Mutations in an antibody Fv modelled against a Stentor coeruleus ubiquitin-like protein

The site on this ubiquitin-like domain-containing protein from Stentor coeruleus poses a mixed chemical problem. Exposed tyrosine, leucine and methionine side chains offer nonpolar surface, but they lie among amides and charged groups. A binder must cover the former without stripping water from the latter and leaving them unpaired. All structures and outcomes below come from computational prediction, not measurement.

Target sequence: MEIRIQPSEYFMSDPFTISVPYTETLENTFYTITLTLNNYQVKEMNLFYKGRKLGPMNAKLNTFGLSDGETVELRKASSSCCVLI

Starting Fv: VH: DVQLQESGPSLVKPSQTLSLTCSVTGDSLSVPYLSWIRKFPGNRLEYMGYVFFDGTTGYNPSLKSRISITRDTSKNQYYLDLNSVTTEDTATYYCANNPLNYWGQGTLVTVSA VL: DIVLTQSPATLSVTPGNSVSLSCRASQSIKKYLHWYQQKSHESPRLLIKAASQSESGIPSRFSGSGSGTDFTLSINSVETEDFGMYFCQQGKTKLLTFGGGTKLEIK

Co-folded model of the target and the binder:
């Protein structure tokens, strides 16, 4: 499955594509992103799909309704906020 | 927070293999990208290489025939092996998480006959 | 290979004065340039990443600027705890490289 990553300005990167298994976890998806954004940590990252923050970290990507070729936003994570419900 | 600590021998003889361990602890239990860096006498830093969470590695070309970086996911430990050392390999060795914002304390390794 | 050239090699300064440290890359690294401080008997500490992004807990007197090939670390009103080595590092490639360092010492 190929997913287009749209980074926020904080990451100082053009959009890029990652290739991950359809059943991949969110955690390993972040690790795959760090191969391209090797100047940033996973703890600085949140992914958003259609305005919804993806989580928890052990969830599989296929549970979020993602399909091949879709775009997800990469946003800077807040250091003091936990929004997962 | 992630804490890294290097361990291994402080003295190695020429032609032997230098073997170091990096132990990772803290509230972040996974280090998807771990690097080894060394500082020579005279304060020059050299990036040695990395290992990624899937086991893939990248090595500095100047070391590629002598270096191995591996991991044990069950122990949250990372290993540096440098073969056929000479006195020119005398340095302080660091492990660091990518993007190099967490560093171990460093361990001085002296290569001497 | 991306070569980073730091200048000056040594910079002597009276505390309270401001200084600028230079790092020049042999080819464009966009903004993927990082600055580290290393004091005697300590590990390197990341000060600034991506040319201008200050790390958490770094005093505001440290700032970074530049893009492409020319980068500057500025220290406004140097304090006695700031003396030590400063390194730049490129993060454009997965195999990273460091500059030769600038020693900041008391004048």
């Amino acid at each position: 499955m190929e997913i287009r990553i749209q980074p926020s300005e904080y990451f100082m990167s053009d959009p890029f594509t990652i290739s991950v298994p359809y059943t991949e976890t969110l955690e390993n998806t972040f690790y795959t992103i760090t191969l391209t954004l090797n100047n940033y940590q996973v703890k600085e990252m949140n992914l958003f799909y259609k305005g919804r923050k993806l989580g928890p970290m052990n969830a599989k990507l296929n549970t979020f309704g993602l399909s091949d070729g879709e775009t997800v936003e990469l946003r800077k994570a807040s250091s003091s906020c936990c929004v997962l419900i | 927070d992630v804490q890294l600590q290097e361990s291994g021998p402080s003295l190695v003889k020429p032609s032997q293999t230098l073997s170091l361990t990096c132990s990772v602890t803290g509230d972040s239990l996974s280090v998807p990208y771990l690097s080894w860096i060394r500082k020579f006498p005279g304060n020059r830093l050299e990036y040695m290489g990395y290992v990624f969470f899937d086991g893939t590695t990248g090595y500095n070309p100047s070391l590629k025939s002598r270096i191995s970086i591996t991991r044990d996911t069950s122990k949250n430990q990372y290993y540096l092996d440098l073969n056929s050392v000479t006195t020119e390999d005398t340095a302080t060795y660091y492990c660091a998480n990518n993007p190099l914002n967490y560093w171990g304390q460093g361990t001085l390794v002296t290569v001497s006959a | 290979d991306i070569v980073l050239t730091q200048s000056p090699a040594t910079l002597s300064v009276t505390p309270g004065n401001s200084v600028s440290l230079s790092c020049r890359a042999s080819q464009s690294i966009k903004k993927y340039l990082h600055w580290y401080q290393q004091k005697s008997h300590e590990s390197p500490r990341l000060l600034i990443k991506a040319a201008s992004q200050s790390e958490s807990g770094i005093p505001s007197r440290f700032s970074g600027s530049g893009s492409g090939t020319d980068f500057t670390l500025s220290i406004n009103s140097v304090e006695t705890e700031d003396f030590g080595m400063y390194f730049c590092q490129q993060g454009k490639t997965k195999l990273l490289t460091f500059g030769g360092g600038t020693k900041l010492e008391i004048k």

Heavy- and light-chain residues carry the prefixes H: and L:, and unprefixed residues belong to the target. Numbering runs sequentially along each chain. In the starting model, heavy CDR1 and CDR2 face the helix bearing N28, Y31 and L35, heavy CDR3 follows N38 to K43, and the light chain meets Y10, M12, N39, Y40 and E44. Each mutant is built on and compared with the parent, the best design up to that point.

(1) H:P32L replaces a CDR1 proline lying against Y31, and L:G91I a CDR3 glycine whose backbone hydrogen-bonds to N39. With these mutations, affinity will probably fall sharply. No reliable binding arrangement emerges. Both put bulky side chains at compact positions, so crowding is plausible at either.

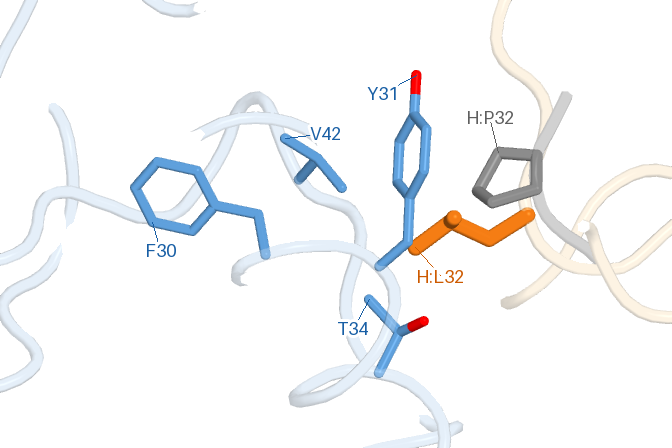
H:P32L overlaid on the parent's pose near Y31, T34 and V42, with the old side chain gray, the new one orange and target residues blue. Dashes in these pictures mark polar contacts in a single prediction; the text counts only contacts that most of the models share.

(2) H:Y33L removes a ring resting on N38, while L:K31I alters a lysine in contact with M12. Owing to this pair, the complex is predicted to weaken greatly. The Fv cannot be placed with confidence. Branched aliphatic groups may be poor substitutes for a flat ring or a flexible chain, but the two effects cannot be separated.

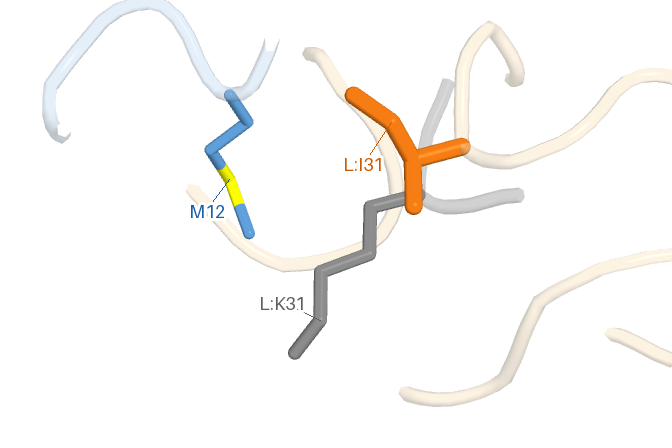
L:K31I beside target M12.

(3) H:S30G and H:F52Y change a serine touching Y31 and a CDR2 phenylalanine covering Y31 and L35. Against the parent, predicted binding is roughly a tie. H:G30 only grazes Q41, and H:Y52 keeps L35 but leaves Y31, while H:F53 gains contact with L35. Nonpolar coverage seems merely redistributed, and the parent stands.

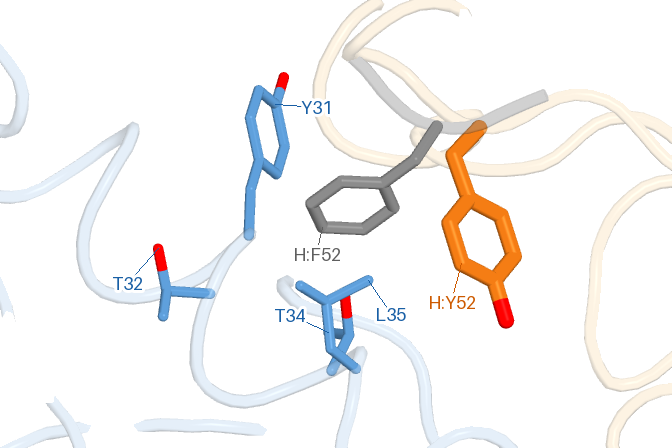
H:F52Y with target Y31, T32, T34 and L35.

(4) H:F53Y adds a hydroxyl to the ring lying on N28 and Y31, and H:P99A replaces a CDR3 proline against N39 and Q41. The effect on binding is a probable improvement, and both mutations carry forward. H:Y53 keeps the same partners. H:A99 rests on N39 and Y40 and hydrogen-bonds to N39 through its backbone, which, unlike proline's, has an NH to donate. H:L29 also settles onto E27 and Y31. These gains may outweigh the lost bonds from H:Y102 to K43 and L:G91 to N39.

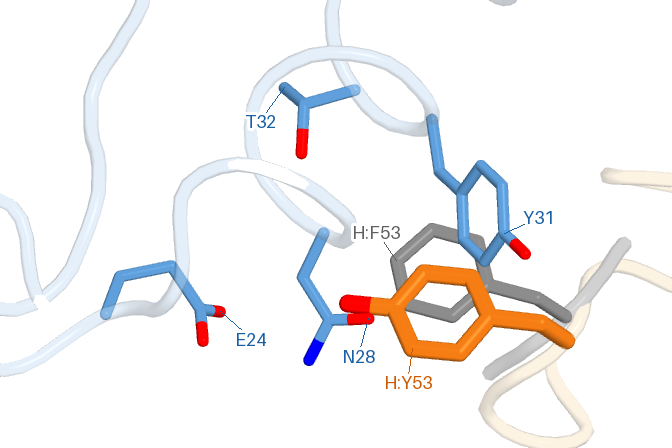
H:F53Y with target E24, N28, Y31 and T32.

(5) H:Y102N shortens a CDR3 residue now only skimming Q41 and K43. L:G91A adds a methyl where the backbone now bonds to N38. Given these mutations, a steep drop in affinity is expected. Both new residues make only marginal contact, and L:Y36 and L:K49 lose their hydrogen bonds to N39. As in mutant 1, there may be no room for a side chain at L:91, although neither mutant isolates that position.

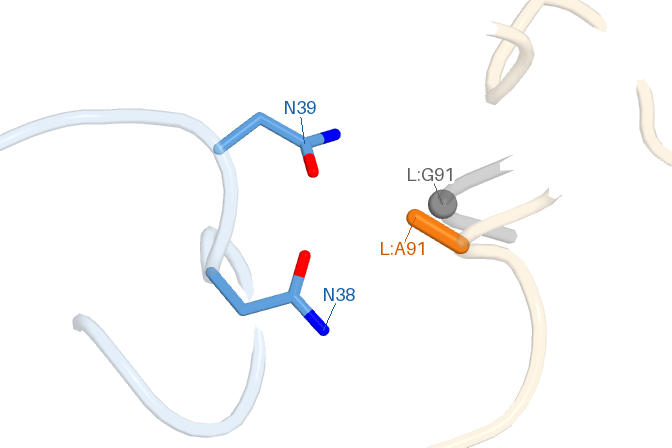
L:G91A beside target N38 and N39.

(6) H:Y33I and H:Y53V remove the rings that cover T34 and L35, and N28 and Y31, respectively. H:N97D puts a charge on a residue at the fringe of Q41. As a result, the modelled complex weakens severely and has no dependable pose. Short, branched side chains probably cannot span the helix face as tyrosines do, and the added carboxylate could also contribute.

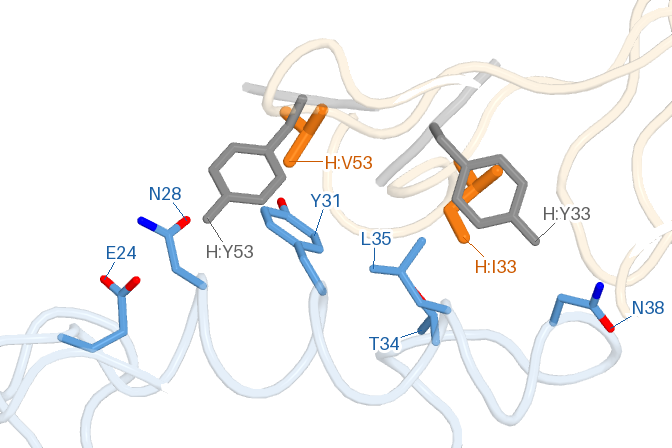
H:Y33I and H:Y53V with target N28, Y31, T34 and L35.

(7) H:Y53Q exchanges the ring on N28 and Y31 for an amide, and H:N101D charges a CDR3 residue in faint contact with Q41. In predicted binding, the advantage goes to the parent by a wide margin. The mutant's placement is uncertain. Lost aromatic surface and the cost of desolvating an aspartate are both possible causes.

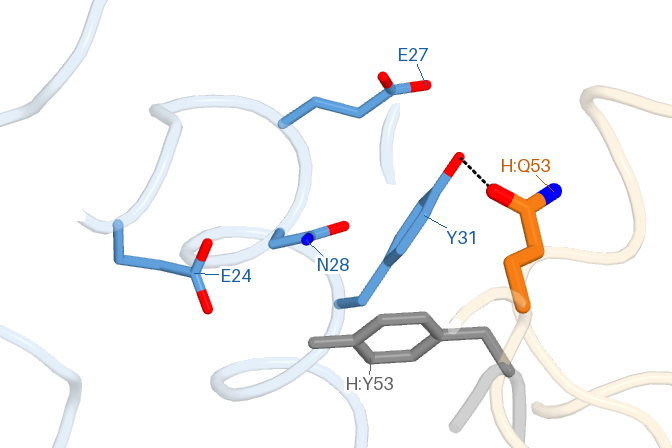
H:Y53Q with target E24, E27, N28 and Y31.

(8) H:D54N neutralizes a CDR2 residue with no persistent target contact, and L:Y32Q replaces a CDR1 ring that just brushes M12, S13 and D14. A gain in binding is probable, and this mutant becomes the parent. L:Q32 hydrogen-bonds to the M12 backbone, though L:Q53 loses its bond to Y40. H:N54 stays clear of the target. A flexible amide may suit the exposed backbone, and removing negative charge may help at a distance from E24 and E27.

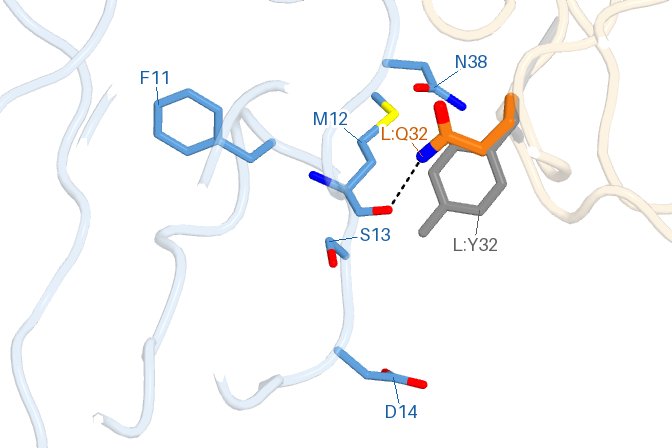
L:Y32Q with target M12, S13 and D14.

(9) H:P32N and H:F52S make polar two residues that both lie on Y31 and also meet T34 and L35, respectively. L:H34Q replaces a histidine that abuts and hydrogen-bonds to N39. With all three in place, affinity will probably decrease greatly. No trustworthy pose is found. Serine would leave much of the Y31 and L35 patch bare, but any of the three could be responsible.

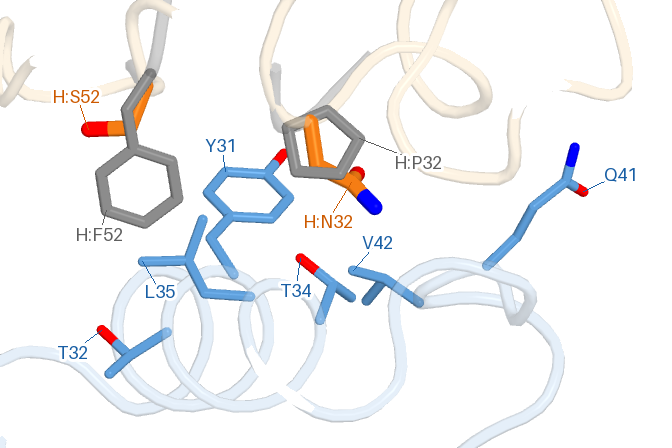
H:P32N and H:F52S with target Y31, T32, T34 and L35.

(10) H:Y53F deletes the hydroxyl from the ring on N28 and Y31. L:K30H replaces a lysine salt-bridged to D14, and L:Q32Y reverts the glutamine bonded to the M12 backbone. Together they are predicted to weaken the complex considerably. H:F53 retains its packing, and L:Y32 keeps the backbone bond while touching M12 and S13, but L:H30 loses hold of the target. The missing salt bridge is the most visible cost, as expected for a shorter, mostly neutral residue, though the reversions may matter too.

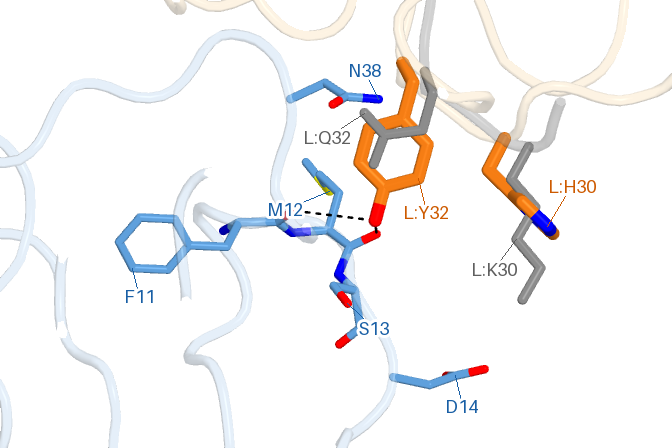
L:Q32Y and L:K30H with target M12, S13, D14 and N38.

(11) H:S30D changes a serine scarcely reaching Q41, H:P32G removes the proline on Y31 and T34, and H:G58F adds a ring at a CDR2 position without steady contact. The binding prediction favors the mutant over the parent, and all three are retained. The H:D30 backbone bonds to Q41, H:G32 only grazes Y31, and H:F58 stays off the target. H:D1 gains a salt bridge to K43, H:F52 reaches T32 and H:N98 reaches T34, while light-chain hydrogen bonds to M12, N38 and N39 lapse. Glycine may let the heavy chain settle closer, which would fit the poor showing of mutants with leucine or asparagine there, but no single mutation can be credited.

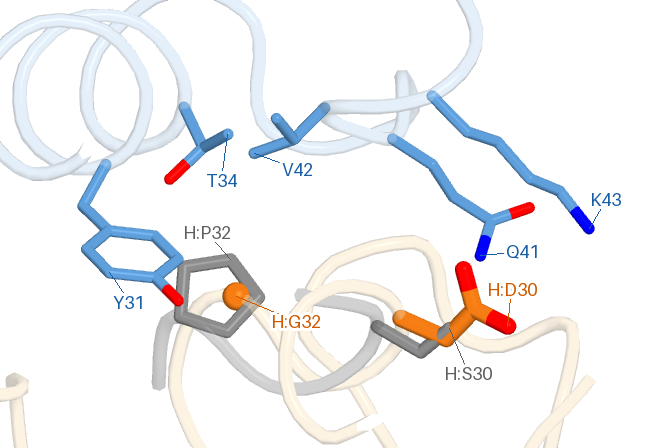
H:P32G and H:S30D with target Y31, T34, Q41 and K43.

(12) H:S28K lengthens a CDR1 residue at the edge of Y31, and H:A99I enlarges the alanine on N39 and Y40. Binding is probably much impaired. H:K28 merely skims E27 and Y31, and H:I99 extends to Q41. H:N98 loses T34 and its bond to the N38 backbone, and the H:D1 salt bridge disappears. The extra bulk at H:99 may push the neighboring residue out of register.

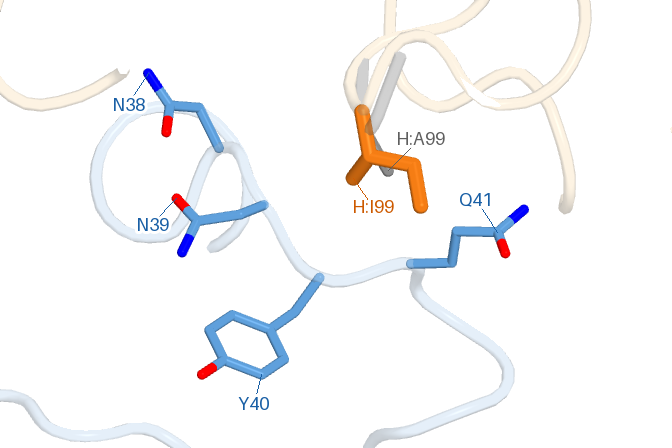
H:A99I with target N38, N39, Y40 and Q41.

(13) H:Y53D replaces the tyrosine on N28 and Y31, which in this parent also hydrogen-bonds to E24. H:N98T shortens an asparagine that touches T34 and bonds to the backbone of N38 and Y40. After these mutations, affinity is expected to be far lower. H:D53 bonds to Y31 but sits near the like-charged E27, H:T98 keeps only T34, and H:L29 leaves E27 and Y31. Repulsion and lost backbone pairing probably outweigh the contacts gained elsewhere.

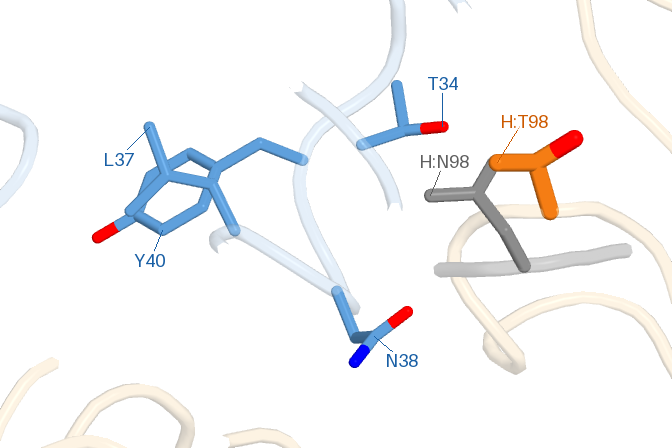
H:N98T with target T34, L37, N38 and Y40.

(14) H:D30S reverts the residue whose backbone bonds to Q41, and L:K31G deletes the side chain lying on M12. On account of the pair, the complex is computed to weaken. H:S30 makes only glancing contact with Q41 and K43, L:G31 has no steady partner, and H:L29 slips off Y31. Aspartate may help position its loop, and lysine's methylene groups probably provide useful cover for methionine.

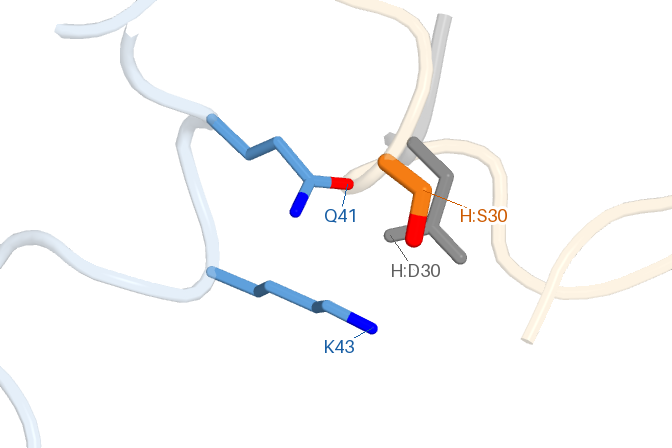
H:D30S beside target Q41 and K43.

(15) H:Y53W enlarges the ring serving E24, N28 and Y31, while H:N97K replaces the asparagine bordering Q41. Compared with the mutant, the parent holds a large predicted advantage in binding. H:W53 keeps E24 and N28 but loses Y31, and H:K97 has no lasting contact. The pose shifts, with H:V31 taking over E27 and Y31 from H:L29 and the K43 salt bridge breaking. Either the broad indole or the long lysine may be incompatible with the earlier fit.

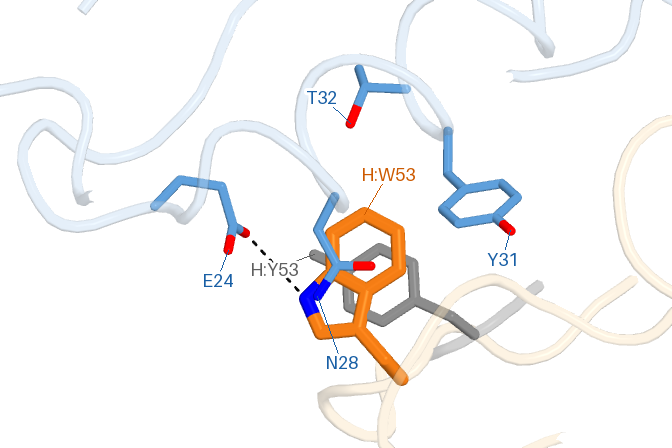
H:Y53W with target E24, N28, Y31 and T32.

(16) H:L29M changes the leucine against E27, Y31 and M57, and H:Y102I removes the tyrosine now hydrogen-bonded to K43. For binding, this is a probable wash, so the parent is kept. H:M29 preserves those contacts and adds V42, whereas H:I102 only brushes Q41 and H:D1 releases K43. Either the added packing offsets the losses or the exposed K43 interactions contribute little.

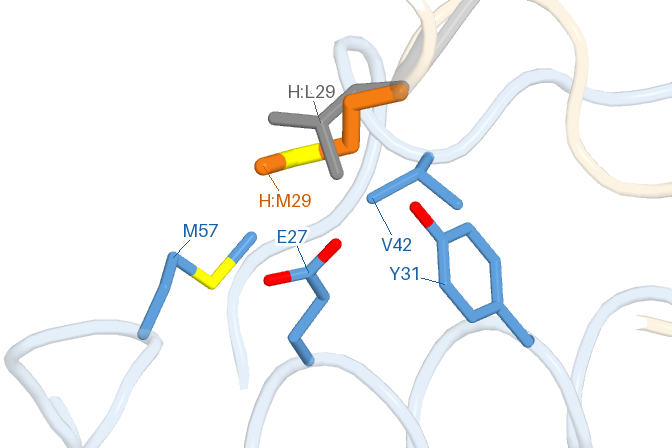
H:L29M with target E27, Y31, V42 and M57.

(17) H:Y50R replaces a CDR2 ring on L35, and H:Y102W changes the tyrosine bonded to K43. With these substitutions, affinity will probably stay about the same, leaving the parent in place. H:R50 hardly meets L35, and H:W102 sits loosely by Q41 and K43. Both positions appear peripheral, perhaps because H:Y33 and H:F52 already cover L35.

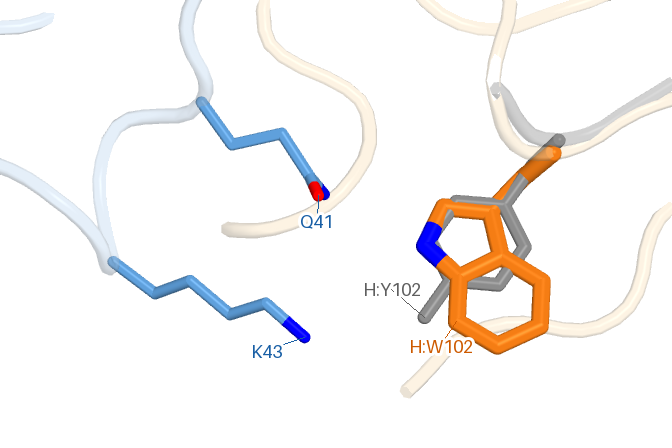
H:Y102W beside target Q41 and K43.

The best design overall is mutant 11, which carries H:S30D, H:P32G, H:F53Y, H:D54N, H:G58F, H:P99A and L:Y32Q. Its interface is modelled with confidence, and its predicted binding is far better than that of the starting Fv.

Final Fv: VH: DVQLQESGPSLVKPSQTLSLTCSVTGDSLDVGYLSWIRKFPGNRLEYMGYVFYNGTTFYNPSLKSRISITRDTSKNQYYLDLNSVTTEDTATYYCANNALNYWGQGTLVTVSA VL: DIVLTQSPATLSVTPGNSVSLSCRASQSIKKQLHWYQQKSHESPRLLIKAASQSESGIPSRFSGSGSGTDFTLSINSVETEDFGMYFCQQGKTKLLTFGGGTKLEIK

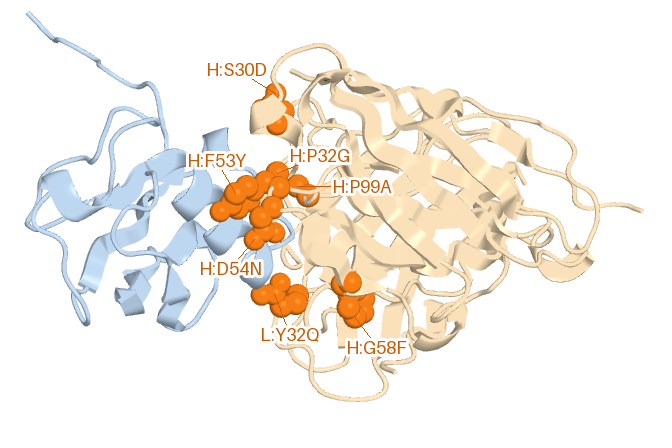
The whole final complex, with the target pale blue, the binder pale orange and side chains that differ from the start as orange spheres.

Because every mutant combines mutations, preferences at single positions remain inferences. On the helix from N28 to L35, the predictions favor aromatic cover from H:33, H:52 and H:53, flanked by leucine or methionine at H:29. Tyrosine suits H:53, where its ring lies on N28 and Y31 and its hydroxyl can reach E24. Along N38 to Q41, they favor compact residues and hydrogen bonds involving backbone atoms: asparagine at H:98, alanine at H:99, glycine at L:91 and aspartate at H:30, with glycine nearby at H:32. On the light chain, the favored design keeps lysines at L:30 for D14, L:31 for M12 and L:49 for E44, together with L:H34 against N39 and L:Q53 against Y10 and Y40.

H:50 and H:102 appear to tolerate other large side chains. The predictions disfavor losing the rings at H:33, H:52 or H:53, placing a carboxylate beside E27, giving up the D14 salt bridge or the backbone bonds of H:N98, and adding bulk at H:32, H:99 or L:91.